A binder for this site on the palmitoyl-protein thioesterase ABHD10 has a mixed chemical problem to solve. The surface, made largely of loops, sets acidic side chains beside methionines, prolines and a tyrosine, so a partner must cover nonpolar patches while accommodating the charges around them.

The target sequence is: MINPTVVFSHGQESGPWGTKINAMSKEAQSLGFEVESIDYQGISDPTERVQKLEKFCSKLEKPPVLIGSSMGGYVATAAAMNVNAIGLFVLAPAYFMPGYEDLMPAPPKIPIVIVHGWRDDVVPVSNSIRFASDCYAELHIVDGDHRLTSNIKEINFFLKNFLTRIVG

The starting binder is a nanobody: QVQLQESGGGLVQPGGSLRLSCAASGTLSGIFYLGWYRQAPGKERELVASISSRGRIHYAESVEGRFTISRDNVKNTLYLQMNSLKPEDTAMYYCRDMFGSSWGQGTQVTVSS

Co-folded model of the target and the binder:
């Protein structure tokens, strides 16, 4: 049995193979998943990033698992239903940004895990609490900032549990 | 990474005007969401105004009608025109990529008689 592809979406100021994505990709690969990380560098418009993710996923033979950080978390969430994602795992997702709350998609009806830092001064943790309460997503709030780079062990623990349940 | 530098703050009397500038080290059009934030002593930073690269603008309710945000992609500069200033507008003002990882030094605006 072939596991679905895990597709990563990075944030605005990062690239496809930063510290967090490298660590998460190794965890997913250790569980037998194929991994892809889309390079969004040069695309500042979140709507264009959503379109790029959707186009990439349209070429996959099986429905993907989507993972994203910050803006990439928003992008993964917005694409999830259109690409028939079977799971969504997001880090400090850029939900409900002031002045742009109308860009939020309806919550996808799939398994969702959110990891957010208490000390996030870019995206308030309350935005993830709001989203999770609306759709009963699994939410983990850790002692971390927006980047969560000091929380990689916790992230991979949550990711392993999540991916194991997806293929179960 | 584009660096942003704030300027134009100062001391003004109530009812006065100031124009804040935010100079970018690179192309401003590469940043989709730009914002002006402010932080008064003992308070959390709050979004004052934002503008997207496609020109969509948002203002905090407390400043709507008095402040005007604009961007000049040729000069790589973001502006905040502040009119009808009130003492409660006293704060350190910051321009920022809304998803940026750090804050600049800011520019102080003080409104007092």
């Amino acid at each position: 049995m072939i596991n679905p592809t895990v597709v990563f979406s990075h944030g605005q100021e990062s690239g496809p193979w930063g510290t967090k994505i490298n660590a998460m990709s190794k965890e997913a690969q250790s569980l037998g998943f194929e991994v892809e990380s889309i390079d969004y560098q040069g695309i500042s418009d979140p709507t264009e990033r959503v379109q790029k993710l959707e186009k990439f996923c349209s070429k996959l033979e099986k429905p993907p698992v989507l993972i994203g950080s910050s803006m990439g978390g928003y992008v993964a969430t917005a694409a999830a239903m259109n690409v028939n994602a079977i799971g969504l795992f997001v880090l400090a997702p850029a939900y409900f940004m002031p002045g742009y709350e109308d860009l939020m998609p309806a919550p996808p009806k799939i398994p969702i895990v959110i990891v957010h830092g208490w000390r996030d001064d870019v995206v308030p943790v309350s935005n993830s609490i709001r989203f999770a309460s609306d759709c009963y997503a699994e939410l983990h709030i850790v002692d971390g900032d927006h980047r969560l780079t000091s929380n990689i062990k916790e992230i991979n623990f949550f990711l392993k549990n999540f991916l194991t349940r997806i293929v179960g | 990474q584009v660096q942003l530098q704030e300027s134009g703050g100062g001391l003004v009397q109530p009812g006065g005007s100031l124009r804040l500038s935010c100079a970018a080290s690179g192309t401003l059009s590469g940043i989709f969401y730009l914002g002006w934030y402010r932080q008064a002593p003992g308070k959390e930073r709050e979004l004052v105004a934002s503008i997207s690269s496609r020109g969509r603008i948002h203002y905090a309710e407390s400043v709507e009608g008095r402040f005007t945000i604009s961007r000049d992609n040729v000069k790589n500069t973001l502006y905040l025109q502040m009119n009808s200033l009130k003492p409660e507008d006293t704060a350190m003002y910051y321009c920022r990529d809304m998803f940026g990882s750090s804050w600049g030094q800011g520019t102080q605006v003080t409104v007092s008689s």

Every structure and outcome here reflects a computer model's view of the interface, and none comes from an experiment. Residues are numbered sequentially along each chain, not by an antibody scheme. Each mutant carries one edit to the binder and is compared with the baseline, the best design so far.

At the start, the binder's Phe32 and Tyr33 (CDR1) rest against the target's Pro46, while its Phe99 (CDR3) lies against the target's Gln12, Met71, Ala94 and Met97. From CDR2, Arg56 forms a salt bridge with the target's Asp102 and hydrogen bonds with its Gly99 and Tyr100.

What happens when the edit is Tyr33 to Glu, in CDR1?

Prediction: The edit is harmful. Tyr33 lies against the target's Pro46 and Tyr100, whereas the mutant cannot be placed on the target with confidence. A carboxylate is probably a poor fit among these largely nonpolar neighbours. The baseline keeps Tyr33.

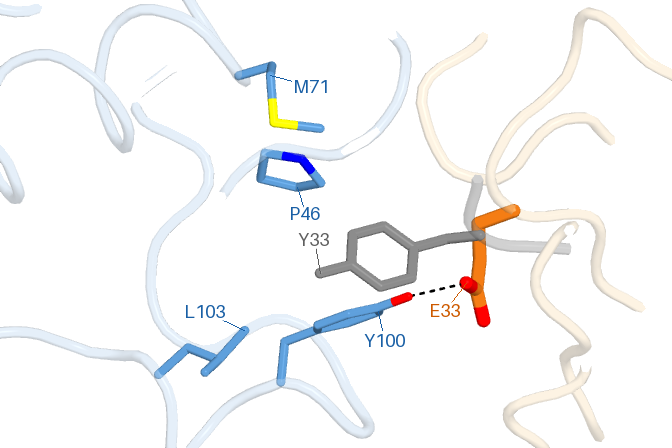
Tyr33 to Glu, with the old side chain in gray, the new one in orange and the target's Pro46, Met71, Tyr100 and Leu103 in blue. Dashes in these pictures mark polar contacts in a single prediction; the text follows the consensus of the predictions, so the two can differ.

How does the design respond to Ile57 to Thr, in CDR2?

Prediction: The modelled interface improves, and this mutant becomes the baseline. Neither side chain touches the target consistently. Elsewhere, the binder's Arg96 gains a hydrogen bond to the backbone of the target's Asp121. The binder's Tyr33 and Met98 stop packing against the target's Pro46 and Tyr100, respectively, and its Ser101 loses a backbone hydrogen bond to the target's Glu13. These shifts do not readily explain the gain.

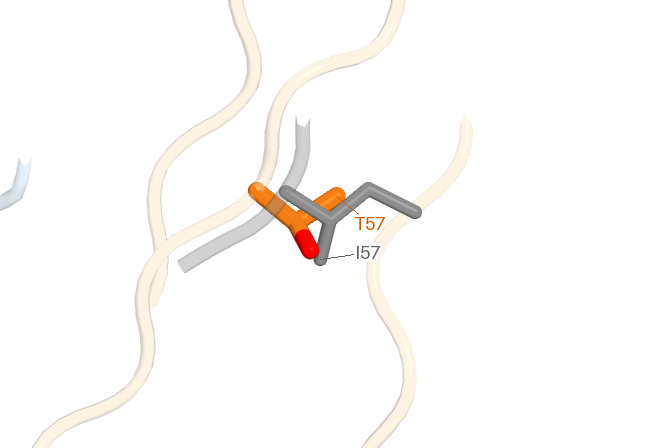
Ile57 to Thr, with no target residue near enough to be drawn.

What is the effect of Gly30 to Ser, in CDR1?

Prediction: It is neutral. Glycine grazes the target's Gln12 and Ser44, and serine grazes only Ser44. The added hydroxyl finds no steady partner, and Gly30 stays.

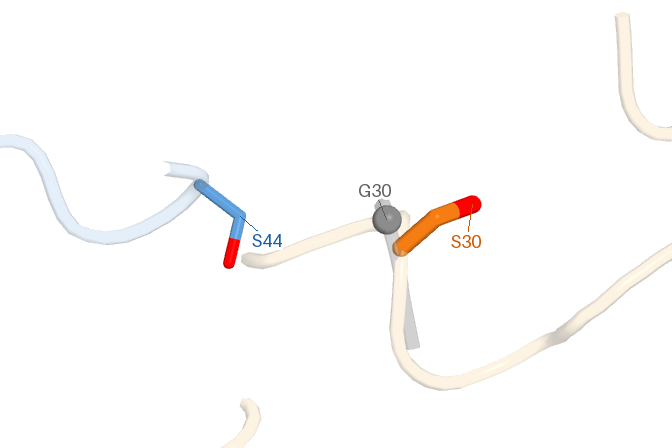
Gly30 to Ser, beside the target's Ser44.

And Gly30 to Asn?

Prediction: Again the modelled interface is essentially unchanged, so the baseline stands. Asparagine brushes the target's Gln12 and Ser44 as glycine does, while the binder's Arg96 loses its bond to the target's Asp121. Position 30 seems peripheral enough to accept small polar groups.

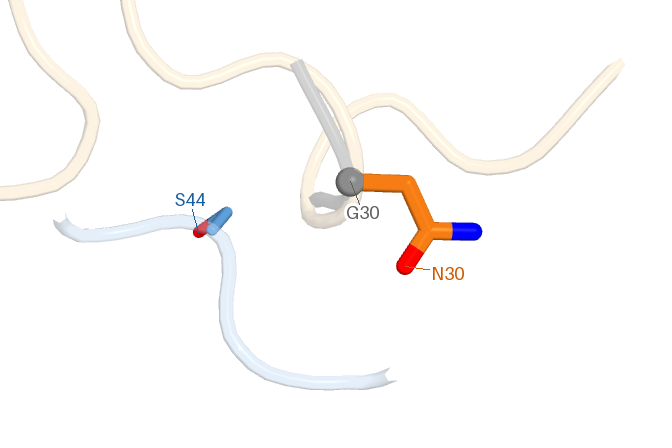
Gly30 to Asn, beside the target's Ser44.

What follows from His58 to Lys, in CDR2?

Prediction: The modelled interface deteriorates sharply. His58 sits against the target's Pro98 and Gly99, and with lysine no reliable binding arrangement emerges. A compact, flat ring may cover this stretch of loop better than a flexible, charged chain, even on an acidic target. His58 is retained.

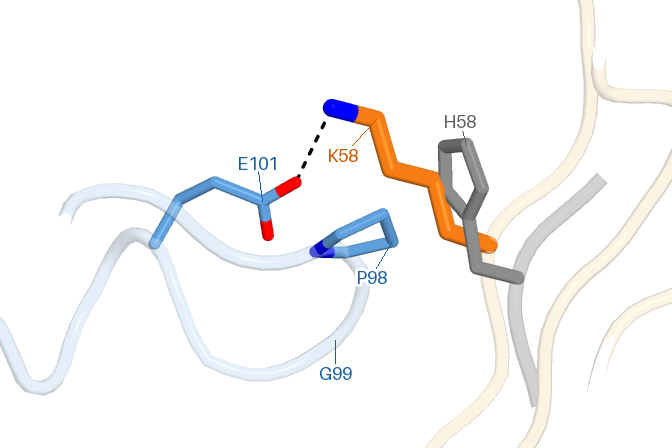
His58 to Lys, with the target's Pro98, Gly99 and Glu101.

How does Ser50 to Phe, in CDR2, fare?

Prediction: It is strongly deleterious and is discarded. Serine makes only light contact with the target's Pro98 and Tyr100, and the mutant has no dependable placement. The likely reason is crowding, since a gap that suits serine need not hold a phenyl ring.

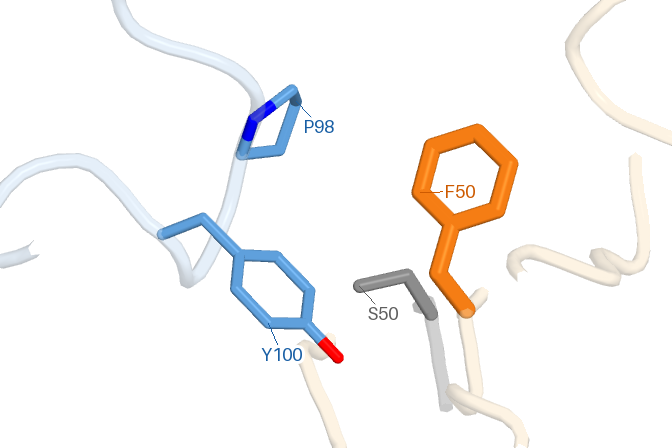
Ser50 to Phe, with the target's Pro98 and Tyr100.

What does Asp97 to Asn do, in CDR3?

Prediction: The edit is harmless but brings no gain. The binder's Asp97 hydrogen bonds to the target's Gln12 while sitting near the like charge of Glu13. Asparagine removes that repulsion and bonds to both. The tidier chemistry suggests a benefit that does not appear, so Asp97 remains.

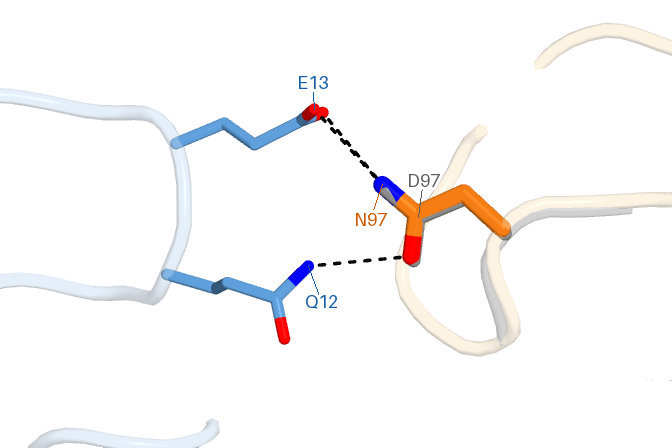
Asp97 to Asn, with the target's Gln12 and Glu13.

What comes of Tyr33 to His, in CDR1?

Prediction: This edit is very harmful, and the baseline is unchanged. Tyrosine lies against the target's Tyr100, but histidine leaves the complex without a confident arrangement. Taken with the glutamate mutant, this suggests that the position dislikes more polar side chains, even aromatic ones.

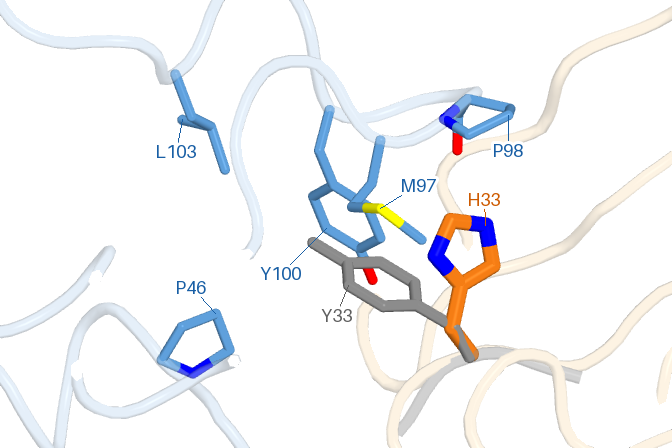
Tyr33 to His, with the target's Pro46, Met97, Pro98, Tyr100 and Leu103.

What is the result of Arg54 to Tyr, in CDR2?

Prediction: The modelled interface deteriorates. Arginine forms salt bridges with the target's Asp45 and Glu48, whereas tyrosine holds no lasting contact. This acidic patch appears to want a positive partner, and Arg54 stays.

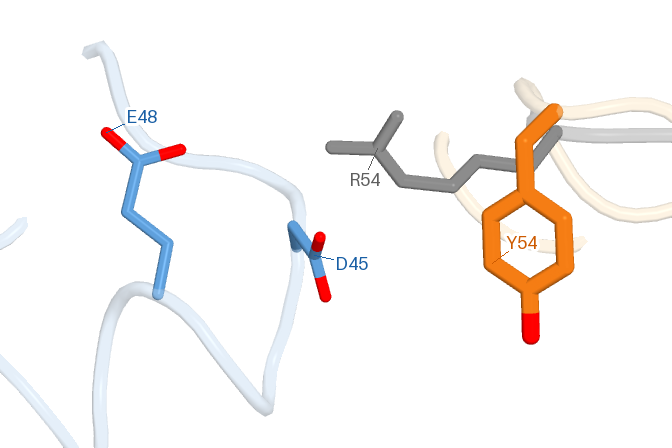
Arg54 to Tyr, with the target's Asp45 and Glu48.

How does Met98 to Val, in CDR3, compare?

Prediction: It is deleterious and is not carried forward. The binder's methionine lightly touches the target's Met97, Pro98 and Val122, and valine no longer reaches Pro98. The binder's His58 gains a hydrogen bond to the backbone of the target's Gly99, evidently without compensating. Methionine's length and flexibility may matter, though such faint contacts leave the cause uncertain.

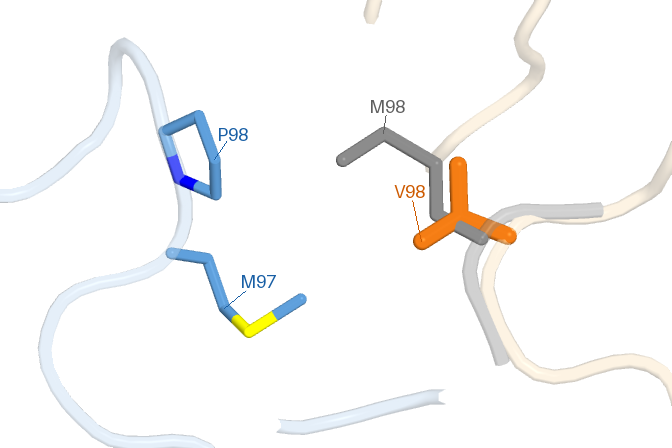
The binder's Met98 to Val, with the target's Met97 and Pro98.

What about Ser101 to Gly, in CDR3?

Prediction: The outcome is neutral, so Ser101 remains. A glancing contact with the target's Glu13 disappears, and the binder's Ser29 gains a backbone hydrogen bond to the target's Ser44. The side chain at 101 appears to contribute little.

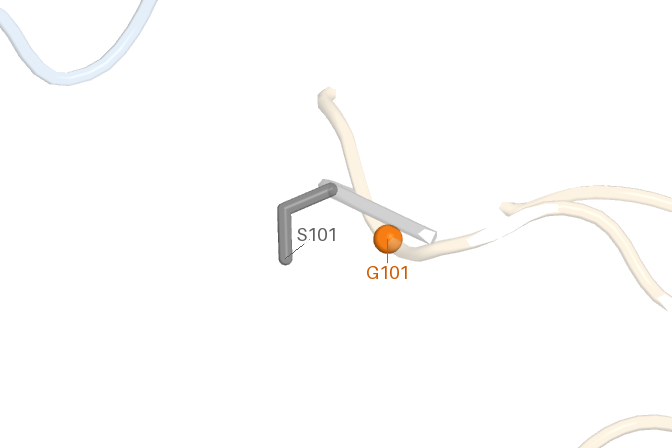
Ser101 to Gly, with no target residue close enough to show.

Where does Arg96 to Lys, in CDR3, leave the design?

Prediction: The edit is harmless, and the baseline keeps Arg96. Arginine hydrogen bonds to the backbone of the target's Asp121, while lysine makes no regular contact. That bond seems dispensable, as the Gly30 to Asn mutant also suggests.

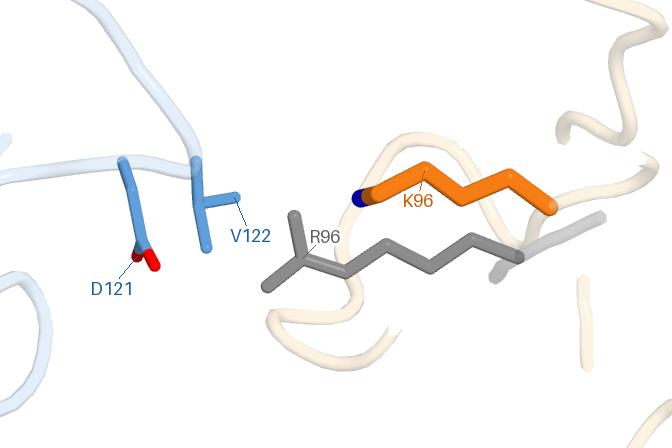
Arg96 to Lys, with the target's Asp121 and Val122.

What happens with Gly100 to Ser, in CDR3?

Prediction: It is beneficial, and the mutant becomes the baseline. Both binder residues merely skim the target's Glu13 and Val122, so the contacts do not explain the result. Serine may restrict the loop's flexibility, but that is conjecture.

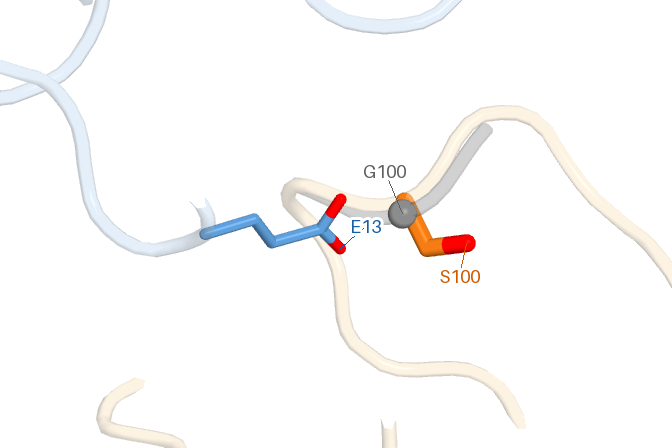
The binder's Gly100 to Ser, beside the target's Glu13.

What is the effect of Tyr33 to Leu, in CDR1?

Prediction: The edit is helpful and joins the baseline. Leucine keeps the packing against the target's Tyr100 while its surroundings adjust. The binder's Phe32 trades the target's Ser44 and Asp45 for Met71, its Ser53 gains a hydrogen bond to Ser44, and its Arg54 settles against Asp45. The binder's Ser52 loses a backbone hydrogen bond to the target's Tyr100. Across the variants at position 33, hydrophobic character seems to matter more than a ring, and leucine's smaller size may permit a closer fit.

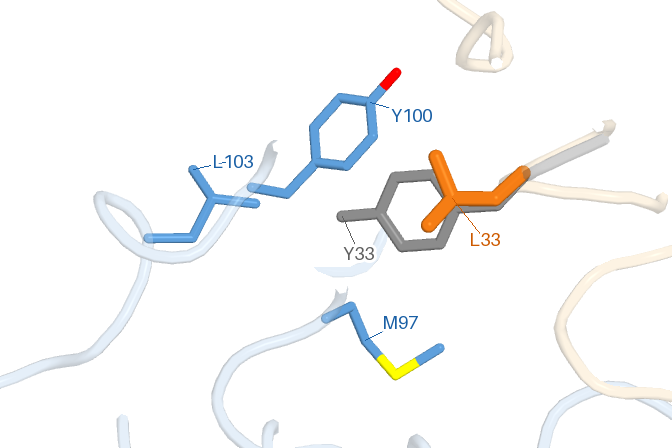
Tyr33 to Leu, with the target's Met97, Tyr100 and Leu103.

How does the design take Ser53 to Gly, in CDR2?

Prediction: The modelled interface deteriorates, so Ser53 is kept. Its hydrogen bond to the target's Ser44 vanishes, and the binder's Phe32 slips from the target's Met71 back to Ser44 and Asp45. The hydroxyl may help hold the arrangement that accompanies Leu33.

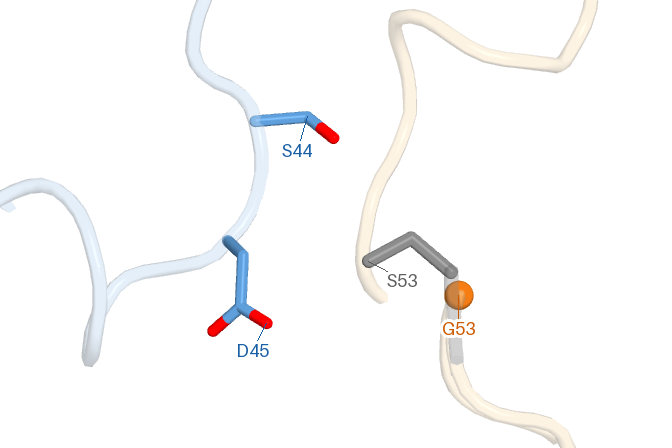
Ser53 to Gly, with the target's Ser44 and Asp45.

The best design overall combines Ile57 to Thr, Gly100 to Ser and Tyr33 to Leu. Its modelled interface is confident and greatly improved over the start.

Its sequence is: QVQLQESGGGLVQPGGSLRLSCAASGTLSGIFLLGWYRQAPGKERELVASISSRGRTHYAESVEGRFTISRDNVKNTLYLQMNSLKPEDTAMYYCRDMFSSSWGQGTQVTVSS

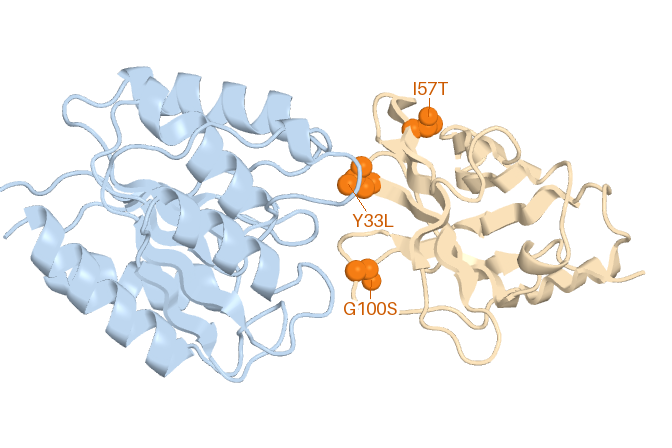
The final complex, with the target in pale blue, the binder in pale orange and the side chains that differ from the start as orange spheres.

For this target, the predictions favor nonpolar packing supported by well-placed polar groups. The binder's Leu33 lies against the target's Tyr100, its Phe32 against Pro46 and Met71, and its Phe99 against Met71, Ala94 and Met97. The binder's Arg54 and Arg56 pair with the target's Asp45 and Asp102, respectively. Phe32, Arg56 and Phe99 are never edited, so their importance is inferred from contacts alone.

The predictions also favor small hydroxyl side chains at binder positions 50 and 53, bonding to the target's Tyr100 and Ser44, along with histidine at 58 and methionine at 98. Thr57 and Ser100 help for reasons that remain unclear, while positions 30, 96, 97 and 101 tolerate the modest edits tried. The changes to avoid are glutamate or histidine at 33, bulk at 50, glycine at 53, loss of the positive charge at 54, lysine at 58 and valine at 98.